Designing a minibinder against a YCII-related protein

The target was a YCII-related domain-containing protein from Bacteroidota, possibly a single domain of it, and the binder had 89 residues.

Target sequence: MKEQYLLIARDGKDAGAEERRLNVRPRHLDKIRELKRSGEFLFGGAILDESGIMRGSMILYEVSDRARLDEILKDEPYISGGVWKDIEIVPFRLAKTDF

Starting binder: SLSSSERKEILEEIIRGLMEEAKAALARGDDGEAMRLVEQASSGLEKYLGPKEFNTALKQAARFAAGAKSLEEYAKTFLQVIDLNLDPI

The two are predicted to dock like this:
Amino acid sequence: MKEQYLLIARDGKDAGAEERRLNVRPRHLDKIRELKRSGEFLFGGAILDESGIMRGSMILYEVSDRARLDEILKDEPYISGGVWKDIEIVPFRLAKTDF
Amino acid sequence: SLSSSERKEILEEIIRGLMEEAKAALARGDDGEAMRLVEQASSGLEKYLGPKEFNTALKQAARFAAGAKSLEEYAKTFLQVIDLNLDPI
């Protein structure tokens, strides 16, 4: 049985936040590729401000349980590298929309 | 005929091919060719994003590259921003 969790994260508001995201991103992508191979990353995207600048992230995880998600997040470069400063995680159920 | 989604996939493949060629040029020290390829990839990105989003991406890339000390650093910075805008994660 698998569980879905939606992560909504916000970047720092300091002047260095954009550069930090760019610099850390290669390691973040390596982790995402790993999670795609294991089936634990379903999709994600950038949260934009009104000017179209990336200020946060949304990721839908599909994992065995919350403990597995907590393990994943301990290894998350955007957390350890200080890109994400505010993180919300909520249980989720993706709609099929297969009309 | 090609759907909007199918045209974007083809355009992304073209842009990523140019990016890979640019990375190869950087690896062999041909920074001039790398930058030429980055400019071609950027032109493709404009078609991929549309003018409004592209203008934002271009301003971001210029801001980050303002401190570049070499053509190599400049090209690498632009490649990172192009990749981010193709796959915003």

The binder's third and fourth helices lay against a target surface that included Glu18, Leu22, Arg25 and Met54. Its C-terminal tail reached the target strand bearing Gly44 and Ala46. All structures and binding effects described here came from computation, and none was measured. Each step changed the parent sequence, meaning the best design so far, and was compared with it.

The first step changed Arg63 to Tyr and Ile89 to Met. Arg63 had formed a salt bridge with target Glu18, while Ile89 had packed against target Ile32, Phe41 and Gly44 and hydrogen-bonded through its backbone to Arg25 and Tyr78. Predicted binding was reduced, and both changes were dropped. No reliable bound arrangement emerged, so neither could be singled out.

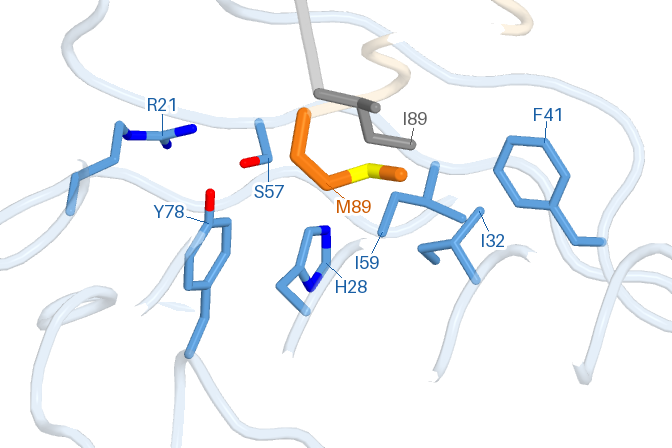
Ile89 to Met near target Ile32, Phe41 and Tyr78, with the old side chain gray, the new one orange and target residues blue. These views use one predicted model apiece and draw its polar contacts as dashes; only those that persist from model to model count as bonds in the text.

Next, Gln80 was changed to Glu and Asp83 to Met. Gln80 had rested on target Leu22, and Asp83 had held target Arg25 through a salt bridge and a backbone hydrogen bond. Computed binding went down, and the parent stayed. The placement of the binder was again uncertain, though methionine could not have kept the salt bridge.

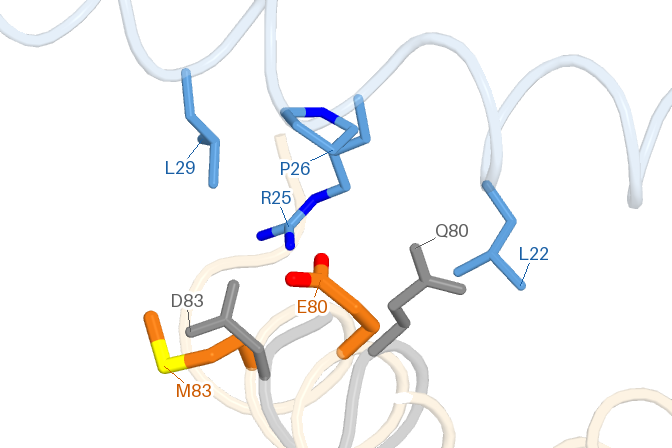
Gln80 to Glu and Asp83 to Met, near target Leu22 and Arg25.

Asp83, the partner of target Arg25, was then changed to Leu alone. This variant was expected to be a weaker binder and was discarded. It gave no dependable model of the complex, but the isolated change suggested that a negative charge beside Arg25 mattered.

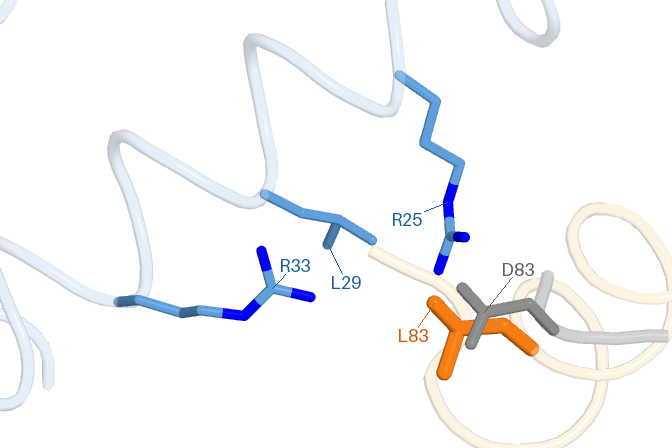
Asp83 to Leu, near target Arg25 and Leu29.

The fourth step changed Glu53 to Gln and Thr56 to Val. Glu53 had no consistent contact, whereas Thr56 had touched target Gly52 and hydrogen-bonded to the backbone of Ser51. Predicted binding was greatly improved, making this the parent sequence. Gln53 only grazed target Leu48 and Gly52, and Val56 packed against target Ile53. Valine resembles threonine in shape but lacks its hydroxyl, which plausibly suited that nonpolar neighbor. Removing the charge at binder position 53 may also have helped.

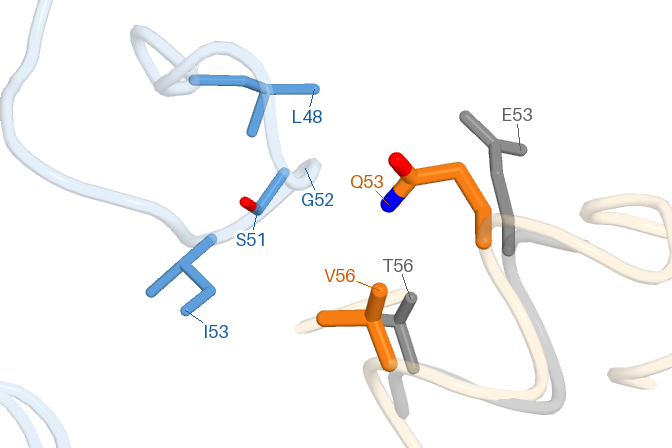
Glu53 to Gln and Thr56 to Val, beside target Leu48, Ser51, Gly52 and Ile53.

Ile89, which now touched target Ile32, Phe41, Gly44 and Ile59, was changed to Val. Computed binding fell sharply, so isoleucine stayed. Valine reached Ile32 and Ile59 but lost Phe41, Gly44 and the backbone hydrogen bond to Tyr78. One carbon shorter, it probably underfilled this hydrophobic pocket.

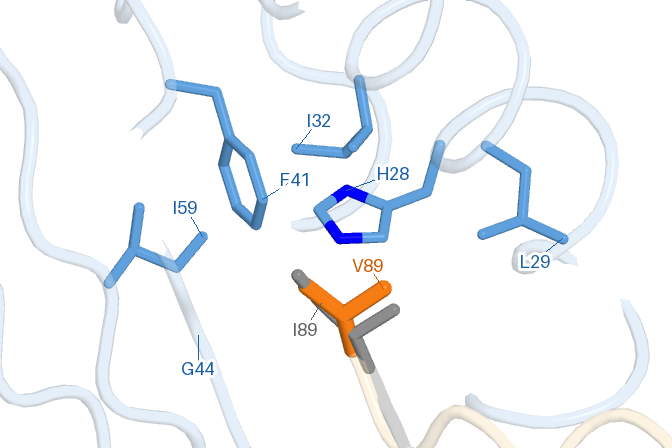
Ile89 to Val, among target Ile32, Phe41, Gly44 and Ile59.

The sixth step changed Leu84, which lay against target Arg25 and Met54, to Gln. Predicted binding was improved, and the change was carried forward. Gln84 kept both contacts and added target Leu22, while binder Gln60 gained a hydrogen bond to target Glu18. The benefit may have come from a small resettling of the interface more than from polarity itself.

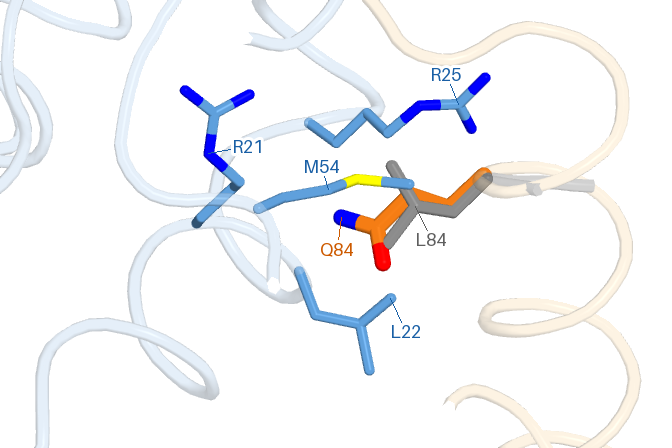
Leu84 to Gln, near target Leu22, Arg25 and Met54.

Val56, in contact with target Ile53, was then changed to Met. The result was expected to be a much weaker binder and was set aside. Methionine still touched Ile53, so the contacts did not explain the loss. Perhaps a long, flexible chain fitted less well than a compact, branched one.

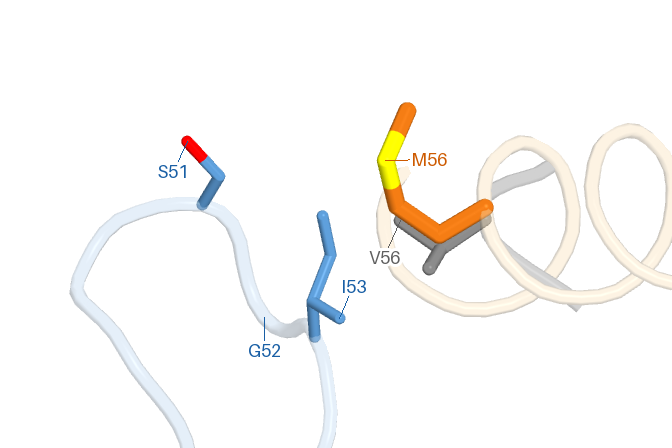
Val56 to Met, beside target Ser51, Gly52 and Ile53.

In the eighth step, Gln84, nestled among target Leu22, Arg25 and Met54, was changed to Tyr. Predicted binding was strongly reduced, and glutamine was retained. Tyrosine kept those neighbors and added packing and a hydrogen bond with target Arg21, but binder Gln80 and Val81 both lost Leu22. The bulky ring probably pushed the fourth helix away, at a cost its own contacts could not repay.

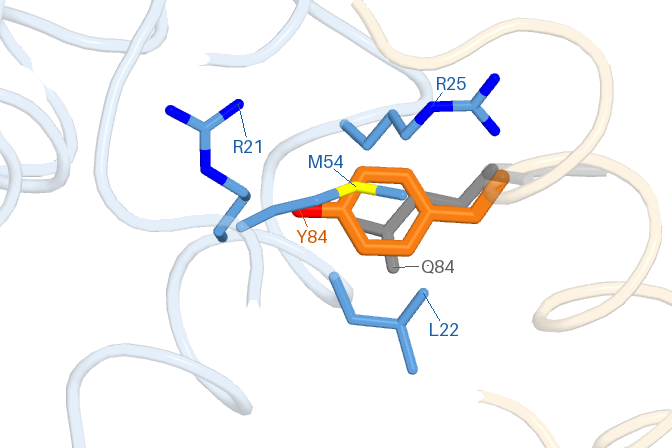
Gln84 to Tyr, near target Arg21, Leu22, Arg25 and Met54.

Thr77 was next changed to Lys, and Asn85 to His. Thr77 had no regular partner, and Asn85 had only brushed target Met54. Computed binding went up, and both changes entered the parent sequence. Lys77 made no lasting contact, but His85 packed on Met54, its ring possibly offering a broader surface. Elsewhere, binder Gln60 and Phe64 left target Glu18 and gained Leu22 and Asn23, respectively, while Gln80 stopped packing on Leu22. Amid these shifts, neither change could take sole credit.

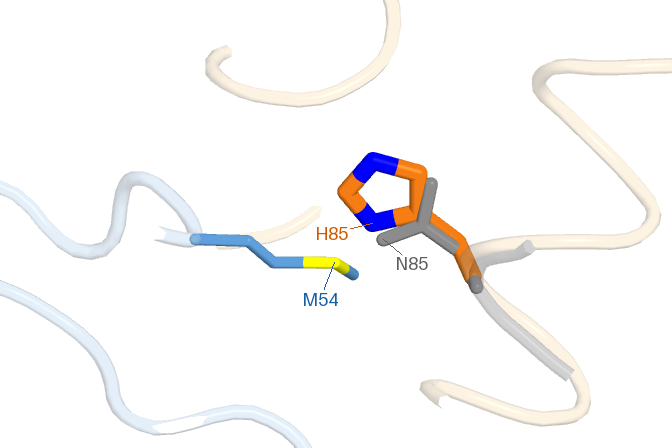
Asn85 to His, beside target Met54.

The tenth step changed Asp83 to Glu and Ile89 to Leu. Both residues had bonded to target Arg25, and Ile89 had also packed against Ile32, Phe41 and Gly44. Predicted binding was essentially unchanged, so the parent stood. Glu83 preserved the salt bridge. Leu89 traded target Ile32 for Leu29 and added a backbone hydrogen bond to Tyr78. Keeping the charge at one site and the nonpolar bulk at the other apparently sufficed.

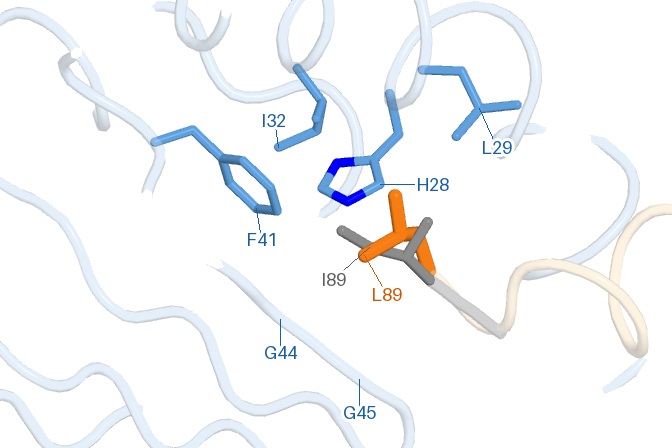
Ile89 to Leu, among target Leu29, Ile32, Phe41 and Gly44.

Arg63, still paired with target Glu18, was changed to Glu. Computed binding stayed about level, and the change was not adopted. Glu63 had no persistent contact with the target. Since even reversing the charge was tolerated, this salt bridge probably contributed little.

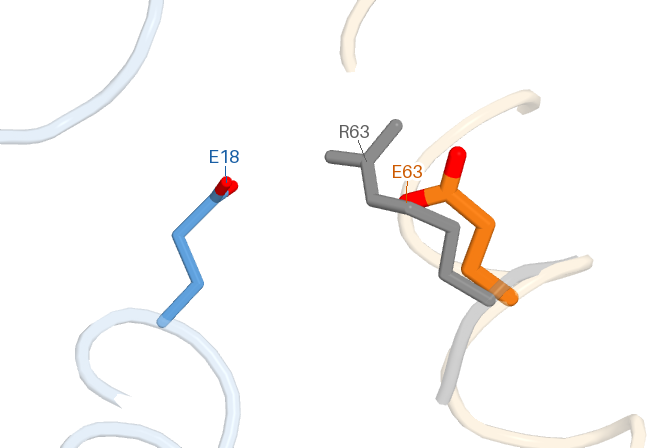
Arg63 to Glu, near target Glu18.

The twelfth step changed Asp87, whose backbone hydrogen-bonded to target Arg25, to Arg. The variant was expected to bind about as well as the parent, which was kept. The hydrogen bond survived, presumably because a main-chain contact depends little on the side chain.

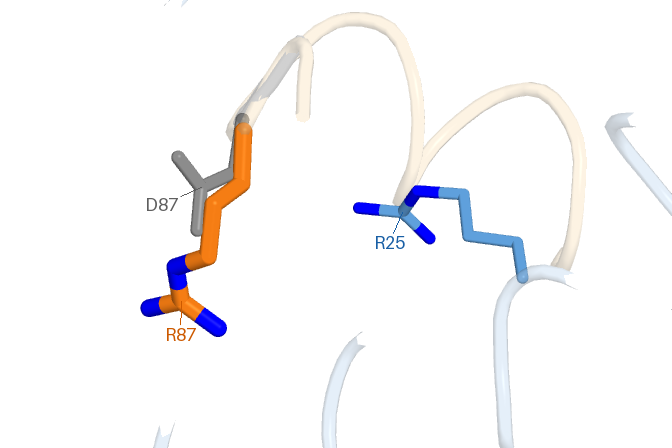
Asp87 to Arg, near target Arg25.

Gln60 and Arg63 were then both changed to Tyr. They had contacted target Leu22 and Glu18, respectively. Predicted binding was greatly reduced, and the pair was rejected. Tyr60 left Leu22, packed against target Glu18 and Ile53, and hydrogen-bonded to the backbone of Met54. Tyr63 bonded to the backbone of target Ala15. Given the tolerance of Glu63, poor accommodation of one or both rings seemed a likelier cause than the lost salt bridge.

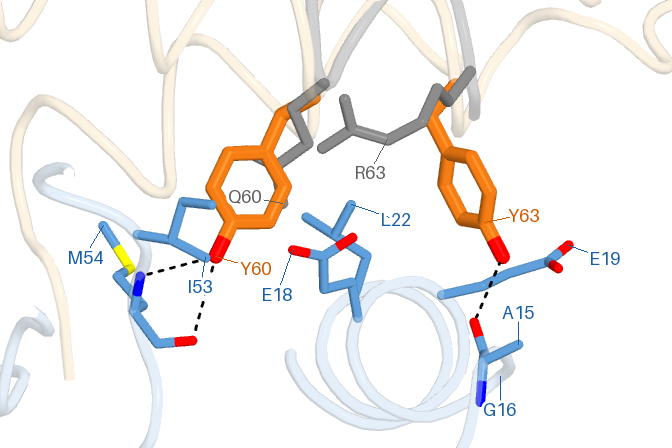
Gln60 to Tyr and Arg63 to Tyr, near target Ala15, Glu18, Leu22, Ile53 and Met54.

The fourteenth step changed Asp87 to Phe and Ile89 to Lys. Both backbones had bonded to target Arg25, and Ile89 had occupied the pocket by Ile32, Phe41 and Gly44. Computed binding dropped steeply, and neither change was kept. The Arg25 bonds persisted, and Phe87 touched target Leu29. Lys89 gained hydrogen bonds to target Tyr78 and Gly44 but lost Ile32. Placing a charge in a hydrophobic pocket was a likely cost, although Phe87 may have contributed.

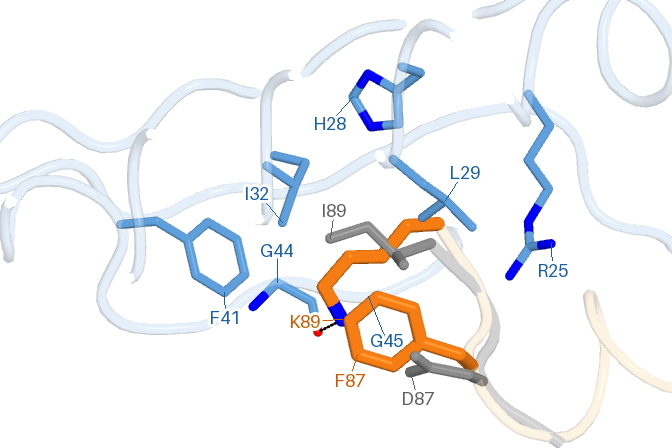
Asp87 to Phe and Ile89 to Lys, near target Arg25, Leu29, Ile32, Phe41 and Gly44.

Gln80 was next changed to Met, and Gln84 to Leu. Gln80 had hydrogen-bonded to the backbone of target Leu22, and Gln84 had packed against Leu22, Arg25 and Met54. This variant was expected to be a stronger binder and became the parent sequence. Met80 lightly touched target Leu22, Asn23 and Arg25, while Leu84 kept all three of glutamine's neighbors. Leucine now reached Leu22, which it had not just before the sixth step, so the preference at 84 may have depended on its surroundings. Met80 could also have supplied the gain.

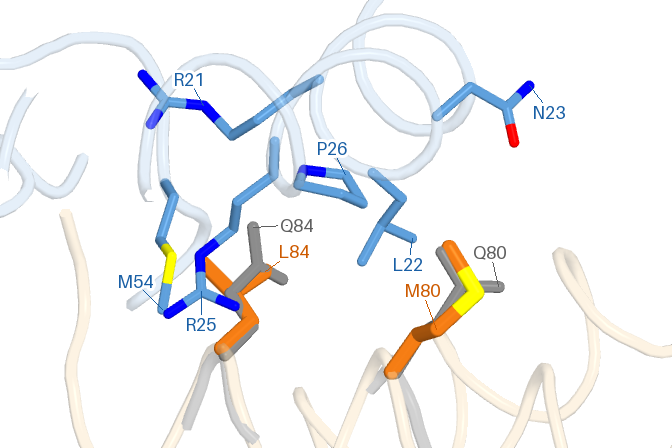
Gln80 to Met and Gln84 to Leu, near target Leu22, Asn23, Arg25 and Met54.

The sixteenth step changed Arg63 to His and Pro88 to Ile. Arg63 had paired with target Glu18, while Pro88 had packed on target Met54 and shared a main-chain hydrogen bond with Ala46. Predicted binding was much reduced, leaving the parent in place. His63 found no stable partner, and Ile88 kept proline's contacts and added packing on Ala46. Because the salt bridge had seemed dispensable, losing proline's rigidity in the tail was a plausible cause, though it was not tested alone.

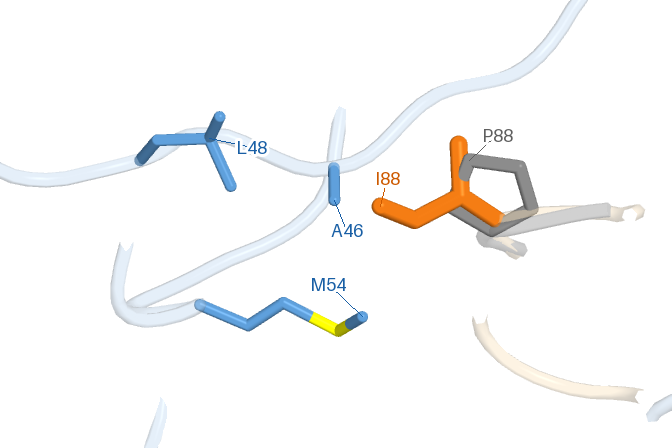
Pro88 to Ile, near target Ala46, Leu48 and Met54.

The best design overall came from the fifteenth step. It carried Gln53, Val56, Lys77, Met80 and His85, with position 84 back at leucine. Its interface was modelled with confidence, and its predicted binding was greatly improved over the start.

Final binder: SLSSSERKEILEEIIRGLMEEAKAALARGDDGEAMRLVEQASSGLEKYLGPKQFNVALKQAARFAAGAKSLEEYAKKFLMVIDLHLDPI

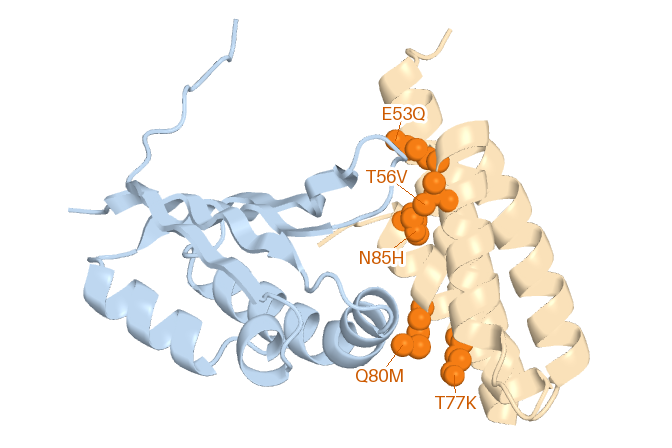
The final complex, with the target pale blue, the binder pale orange and side chains that differ from the start as orange spheres.

The predictions favored a binder that surrounded target Arg25, with an acidic side chain at binder position 83 and backbone hydrogen bonds from 83, 87 and 89. They favored isoleucine or possibly leucine at 89, for the pocket by target Ile32 and Gly44, and a compact valine at 56 against target Ile53. Target Leu22 and Met54 were best covered by binder Gln60, Phe64, Val81, His85 and Pro88, together with a medium-sized leucine or glutamine at 84. Charge mattered little at 63 and 87. The models argued against a nonpolar residue at 83, valine at 89, methionine at 56 and tyrosine at 84. Less certainly, because these came in pairs, they also disfavored lysine at 89, tyrosines at 60 and 63, and replacing Pro88.